The target is the outer membrane lipoprotein carrier protein LolA from Bacteroidaceae: MLKLKKIYLLVLAFCLSTGVFAQKDKQAREVLDKTAAAMKNAGGIRAVFGGTSNGTLLLKGEQFYLNSGGVQSWFDGKTQWSYLESSGEVNISSPTPEELQGINPYSLLSLYKNGYNYKYTGVKKHNGKQGYEVILTPEQEQNVTSITLFVSKTYEPLYIKILQSNKTVNEIIVSSYQTHQPLDDASFRFDKRKYPDAEVIDLRN

The starting binder is a nanobody: QVQLVESGGGLVQAGGSLRLSCAASGSIVSKYMIGWYRQAPGKQRELVAAINSKDRINYADSVKGRFTLSRDNAKNTVYLQMNSLKPEDTAVYYCNVVSRLPYWGQGTQVTVSS

In silico complex, binder last:
């Protein structure tokens, strides 16, 4: 009885680990895990991107700074400040993790562990660099129907394509990716001294 | 994930009016600044108007006095009422969370004829 249960559990684990019908591809998972680990160990990251939008992104741990489309956004791990250059107003908010997905595109890389299938599509070339391509698809119907990720051979995420259910495509093309940048906590907070004329609007109240 | 869907565009004569709708998923309209943007052929995308959850509204100078933002939290929707339309207002109009990276929708076309 006990030996038969152990054999049954091993057979079940083997079927799950072989990825029958490739819904959670082992090789894709390895690329994703190595990318997440590389980003965790990168210290401060500075990325310059183009595509659907242009901008600069600073990352360290859960903290980010984003400058794109006439908006500057700081997130210190708890509080977000959004400064609209055209009006000189800064809005203060407390985003949930789900809401952060739409703000920092690299936050999508933490989601593959739950609620997504993933497929390795091979070694690809993107903007003259060889690397690895993975496609993520949600397990349940959602607005996002697929995410294509390209990482370099050193697991730098250099391209993200997002396909939505309305067939809209959004692309993030990273032209510069720098690690070990000397970013401190002040890099991820709004500083009134740098923006003395800014009007503060606290949306948390 | 956050989704915003634009609607209400169309063809209108100069001096006419249109009302655009931006329908959002979740409770985004009650928490964030939502912006209407437009992009004419060959032009950069520009912010036209923005509204936050405390009804603070900002307009581009080119539309001030003609366009009116409002929100309906119960419907998770932001409206752009466009009056006294000019041929220069012809563009694809997009809505988005102002701080949000590139999850732009298809937009809604507004065409203003002479």

The site spans a set of LolA strands bearing nonpolar residues such as Phe49, Leu66, Val71 and Ile162, together with a helical stretch around Gly102. The nanobody's CDR3 lies here, while its CDR1 meets LolA's Glu99 and its CDR2 reaches Glu89 and Leu203. Numbering is sequential along each chain and follows no antibody scheme. All structures and effects on binding described here come from computation, not from experiment.

Each round makes replacements in the nanobody and is judged against the baseline, the best design up to that point. The contact partners named for a nanobody residue always belong to LolA.

The first round changes alanine 50 to proline and arginine 56 to tryptophan, both in CDR2. Predicted affinity falls sharply, and no reliable bound arrangement emerges. Ala50 only grazes Leu84, but Arg56 forms salt bridges with Glu89 and Glu199, which tryptophan cannot make. Proline may also distort the strand it enters. Either could be responsible, and the starting design remains the baseline.

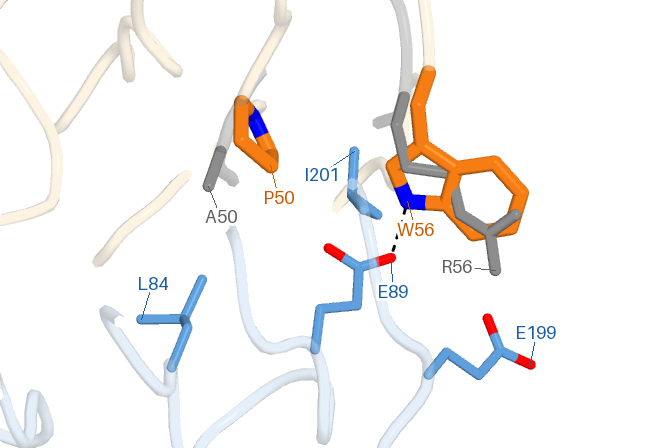
Alanine 50 to proline and arginine 56 to tryptophan near Leu84, Glu89 and Glu199, with old side chains gray, new ones orange and target residues blue. Each close-up shows one of several predicted models, with close polar atoms joined by dashes; only those that persist from model to model count as bonds in the text.

Round two changes arginine 56 to histidine and, in CDR3, serine 99 to leucine. The pair is predicted to strengthen binding. His56 gives up the salt bridges but hydrogen-bonds to Glu89 and rests against Ile201. Where the small serine scarcely reaches its neighbors, Leu99 packs against Leu66, Val71, Ser73 and Ile103. Filling this largely nonpolar space is a plausible source of the gain, though the two effects are not separated. Both replacements enter the baseline.

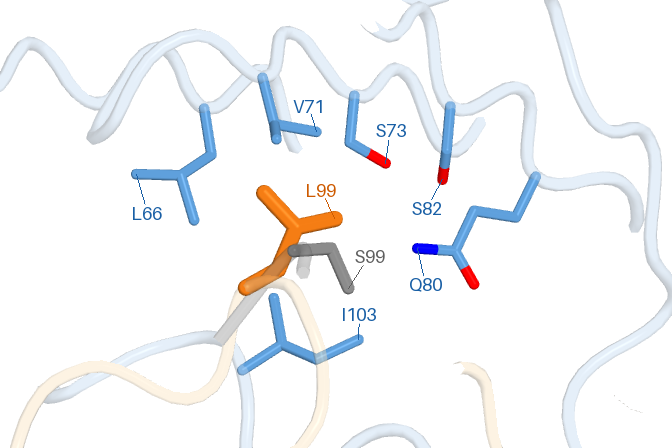
Serine 99 to leucine among the target's Leu66, Val71, Ser73 and Ile103.

Next comes histidine 56 to asparagine, which is predicted to diminish binding. Asn56 still touches Ile201 but loses both the hydrogen bond and the packing with Glu89, and the nanobody's Leu99 slips from Ile103. The shorter side chain probably cannot reach the glutamate, so histidine stays.

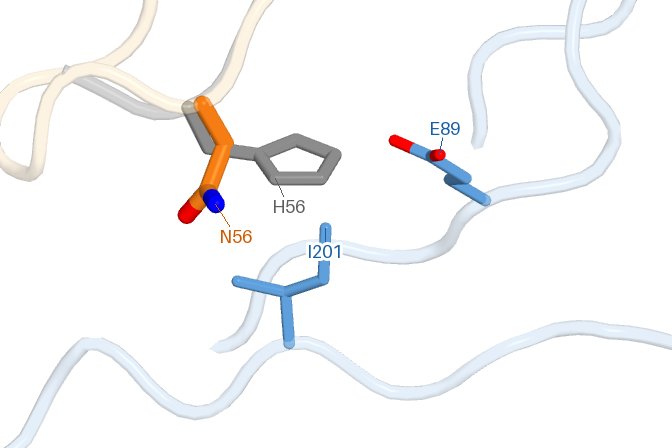
Histidine 56 to asparagine beside the target's Glu89 and Ile201.

Round four changes arginine 100 to leucine and leucine 101 to isoleucine in CDR3. Predicted affinity falls. Leu100 lies against Gly102 as the arginine does, but without a charge. Ile101 keeps Phe49 and Leu66 and loses Pro105, while the nanobody's Leu99 and Pro102 each lose a contact. Branching next to the backbone may fit this spot less well, although the missing charge could equally matter. Neither replacement is kept.

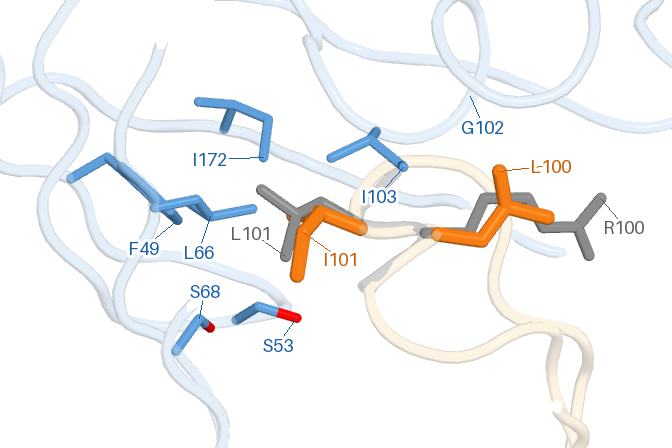
Arginine 100 to leucine and leucine 101 to isoleucine, with the target's Phe49, Leu66 and Gly102.

Changing arginine 100 to proline, alone, is predicted to weaken binding greatly. The nanobody shifts on the target: Pro100 meets Leu66 and Ser68 instead of Gly102, and its neighbor Leu99 loses Leu66. Proline restricts the backbone and has no amide hydrogen, so it likely forces CDR3 into a less suitable shape. The baseline stands.

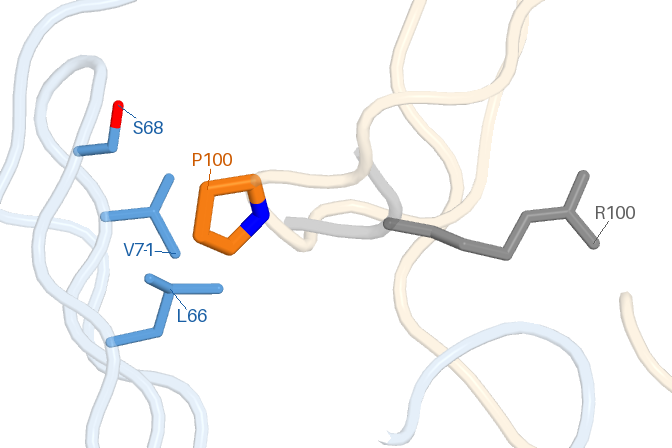
Arginine 100 to proline near the target's Leu66, Ser68 and Val71, with the old binder laid onto the new pose.

In round six, methionine 33 to leucine in CDR1 accompanies leucine 99 to isoleucine. Together they are predicted to diminish binding. Leu33 preserves the methionine's contacts with Leu84 and Asn91, whereas Ile99 no longer reaches Ile103. The framework's Trp104 also loses a backbone hydrogen bond to Gln164. This suggests that shape matters at position 99 as well as hydrophobicity, though position 33 may contribute. Both are set aside.

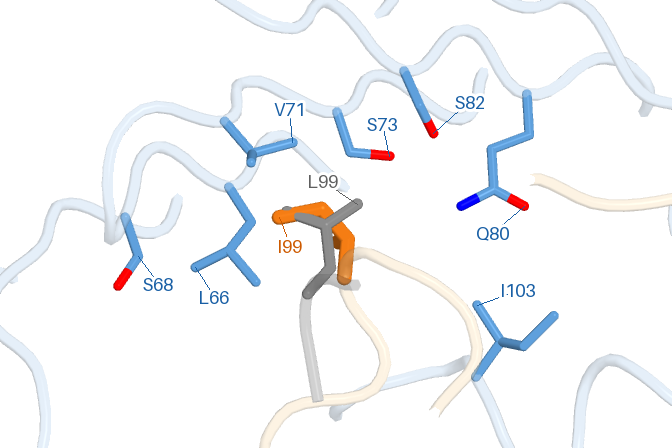
Leucine 99 to isoleucine, with the target's Leu66, Val71, Ser73 and Ile103.

Round seven changes proline 102 to phenylalanine in CDR3, and predicted affinity rises. In the baseline, the proline packs only against Ile162. The phenyl ring extends to Pro105, Leu108, Ile160, Asn170 and Ile172 as well, and the backbone of the nanobody's Leu101 gains a hydrogen bond to Ser53. The gain could come from covering this hydrophobic patch, from freeing the backbone of proline's constraint, or both. Phe102 joins the baseline.

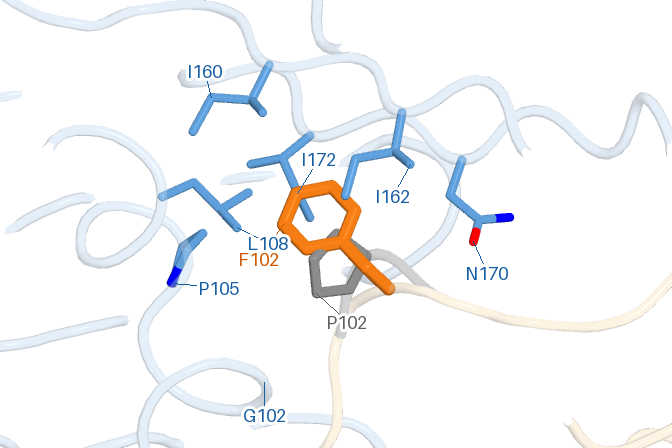
Proline 102 to phenylalanine among the target's Pro105, Leu108, Ile160, Ile162 and Ile172.

Methionine 33 to phenylalanine is then paired with leucine 101 to tyrosine. Predicted affinity falls steeply. Phe33 has the same partners as the methionine, Leu84 and Asn91. Tyr101 retains Phe49 and the backbone bond to Gly102, but leaves Leu66 and Pro105 for Ile172 and a hydrogen bond to the backbone of Glu171. The larger, polar-tipped ring seems unable to sit where leucine does, although a cost from Phe33 cannot be excluded. The baseline is unchanged.

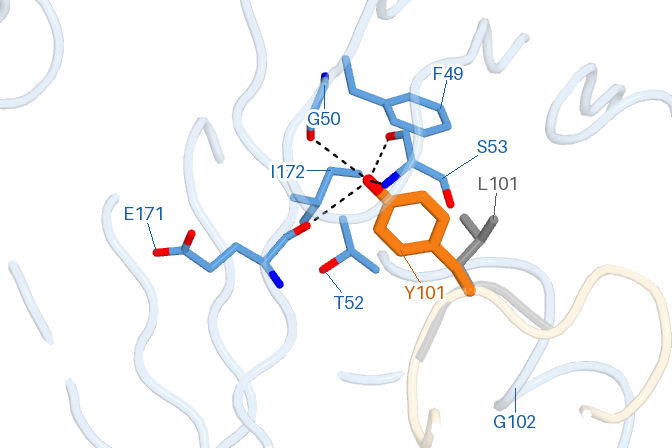
Leucine 101 to tyrosine, with the target's Phe49, Gly102, Glu171 and Ile172.

Round nine changes asparagine 58 to glutamate in CDR2 and tyrosine 103 to histidine in CDR3. The combination is predicted to weaken binding. Asn58 simply rests against Ser87, while Glu58 adds hydrogen bonds to Ser86 and Ser87 but brings a negative charge close to Glu89. His103 loses the tyrosine's packing against Ile162. Repulsion, lost packing or both may outweigh the new bonds, and neither replacement is carried forward.

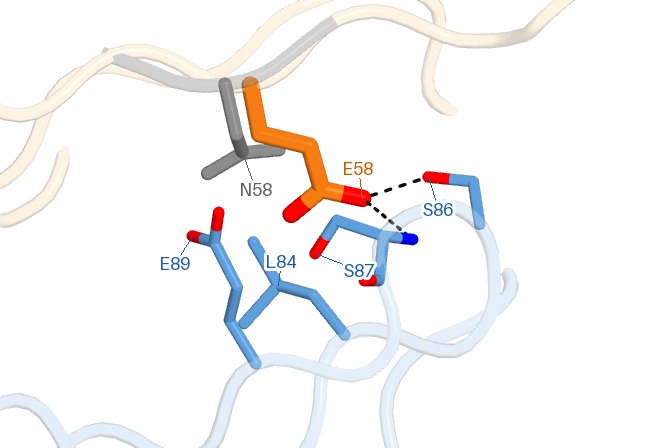
Asparagine 58 to glutamate near the target's Leu84, Ser86, Ser87 and Glu89.

With arginine 100 to glutamine as the only replacement, predicted affinity falls. Both side chains lie against Gly102, so the direct contact does not explain the result. Elsewhere, the nanobody's Gln1 and Tyr32 lose hydrogen bonds to Glu98. Arginine's charge may complement the target's acidic Glu98 and Glu99 from a distance, though it forms no salt bridge. Arg100 is retained.

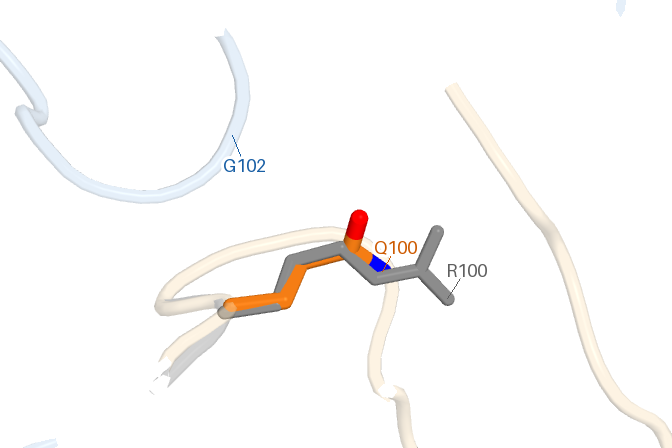
Arginine 100 to glutamine beside the target's Gly102.

Round eleven changes tyrosine 103 to phenylalanine and leaves predicted affinity about the same. The ring still packs against Ile162, now also touching Val144, and the backbone hydrogen bond to Asn170 persists. The hydroxyl appears dispensable, but with nothing gained the baseline keeps tyrosine.

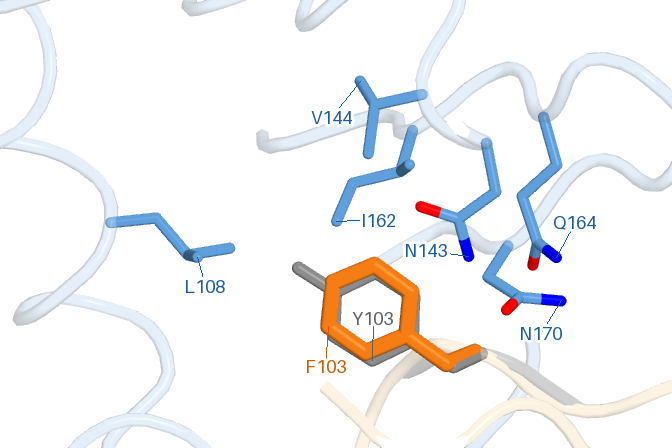
Tyrosine 103 to phenylalanine, with the target's Val144, Ile162 and Asn170.

Arginine 100 to glycine is tried next, together with leucine 101 to isoleucine. These are predicted to diminish binding. Gly100 hardly contacts Gly102, while Ile101 again loses Pro105 and also gives up the backbone hydrogen bond to Gly102. Since removing the arginine is costly by itself, isoleucine's share is uncertain. Both are discarded.

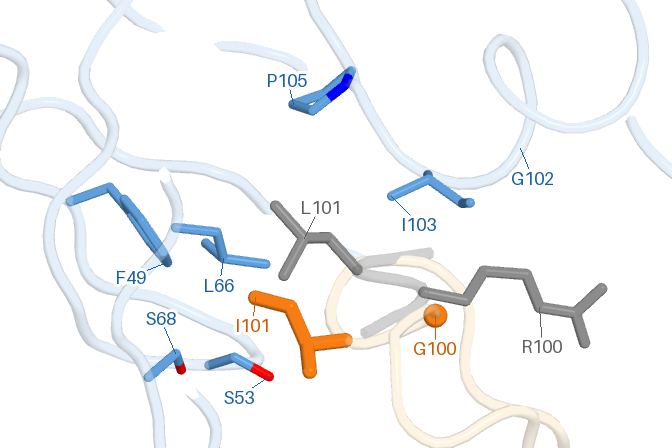
Arginine 100 to glycine and leucine 101 to isoleucine, with the target's Phe49, Leu66, Gly102 and Pro105.

Round thirteen changes phenylalanine 102 to leucine, and predicted affinity is essentially unchanged. Leu102 keeps Ile162, Asn170 and Ile172 but falls short of Pro105, Leu108 and Ile160. The ring's extra reach therefore seems to add little, which makes release from proline a more attractive explanation for round seven. Phenylalanine stays in the baseline.

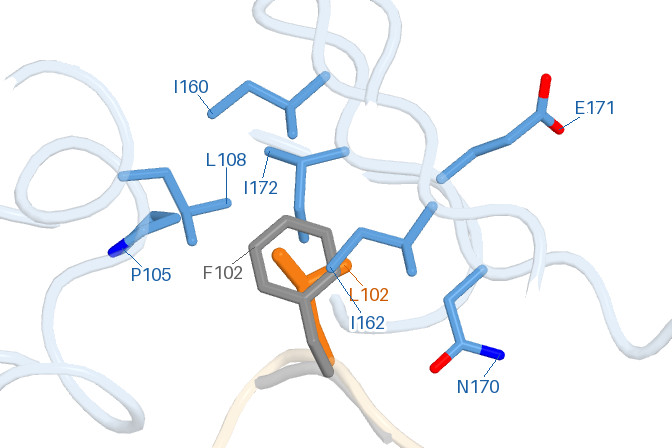
Phenylalanine 102 to leucine among the target's Pro105, Leu108, Ile160, Ile162 and Ile172.

Round fourteen combines asparagine 58 to serine with phenylalanine 102 to aspartate. The pair is predicted to boost binding. Ser58 withdraws from Ser87 and makes only glancing contacts. Asp102 leaves the hydrophobic patch and lies against the target's Gly102, the two joined by a backbone hydrogen bond. New backbone bonds also link the nanobody's Leu47 to Gly69 and its Leu101 to Asn170, as others to Ser53 and Asn170 are lost. A reseated backbone may more than repay the lost packing, but neither replacement can be credited alone. Both enter the baseline.

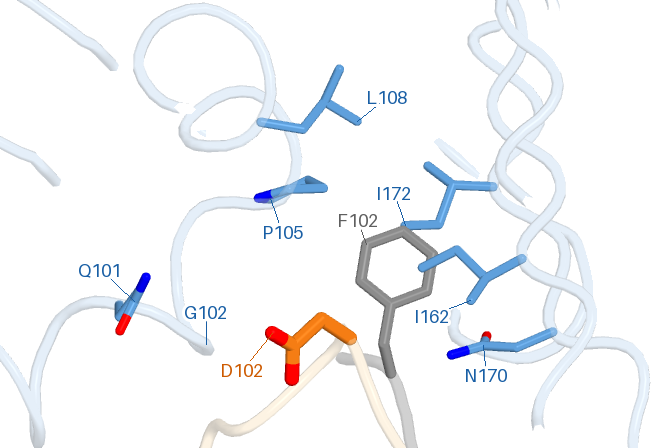
Phenylalanine 102 to aspartate, with the target's Gly102, Pro105, Ile162 and Ile172.

In round fifteen, asparagine 52 to phenylalanine in CDR2 comes with leucine 99 to valine. Predicted affinity falls. Phe52 keeps Leu203 and packs against Leu84 and Asn91, but cannot make asparagine's hydrogen bond to Asn91. The shorter Val99 loses Leu66. Either loss could account for the result, and the baseline holds.

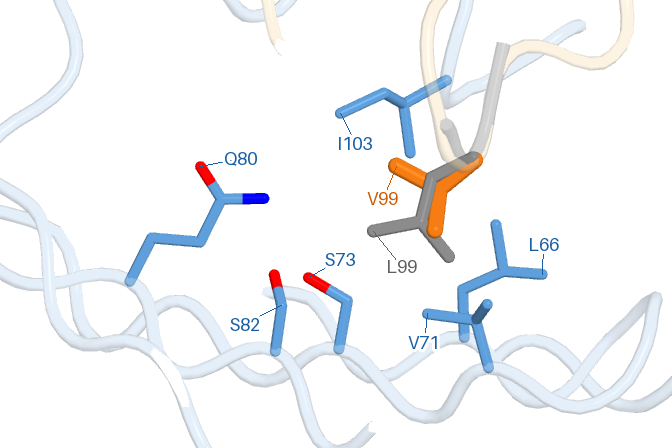
Leucine 99 to valine, with the target's Leu66, Val71, Ser73 and Ile103.

The best design is that of round fourteen, carrying His56, Ser58, Leu99 and Asp102. Its modelled interface is confident, and it is predicted to bind far more strongly than the starting nanobody.

Its sequence is: QVQLVESGGGLVQAGGSLRLSCAASGSIVSKYMIGWYRQAPGKQRELVAAINSKDHISYADSVKGRFTLSRDNAKNTVYLQMNSLKPEDTAVYYCNVVLRLDYWGQGTQVTVSS

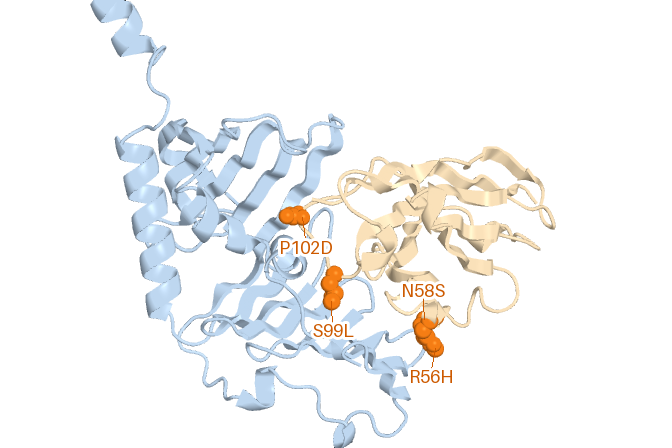
The whole final complex, with LolA pale blue, the nanobody pale orange and side chains that differ from the start as orange spheres.

Against LolA, the predictions favor a CDR3 anchored by two leucines: Leu99 against the target's Leu66, Val71 and Ile103, and Leu101 against Phe49, Leu66 and Pro105. Designs with isoleucine or valine at 99, or isoleucine or tyrosine at 101, all fare worse, though each carries a second replacement. Between the leucines, arginine is preferred at 100, and proline is especially unfavorable. Position 102 need not be hydrophobic: phenylalanine and leucine serve about equally, and aspartate, paired with Ser58, appears in the best design with its backbone bonded to the target. Position 103 accepts tyrosine or phenylalanine, and the framework's Trp104 maintains hydrogen bonds alongside.

In CDR2, the predictions favor polar side chains that reach their partners, with His56 bonding to the target's Glu89 and Asn52 to Asn91, and a small neutral residue at 58. They caution against an acid close to Glu89, against proline at 50 combined with tryptophan at 56, and against assuming that more contacts mean stronger predicted binding.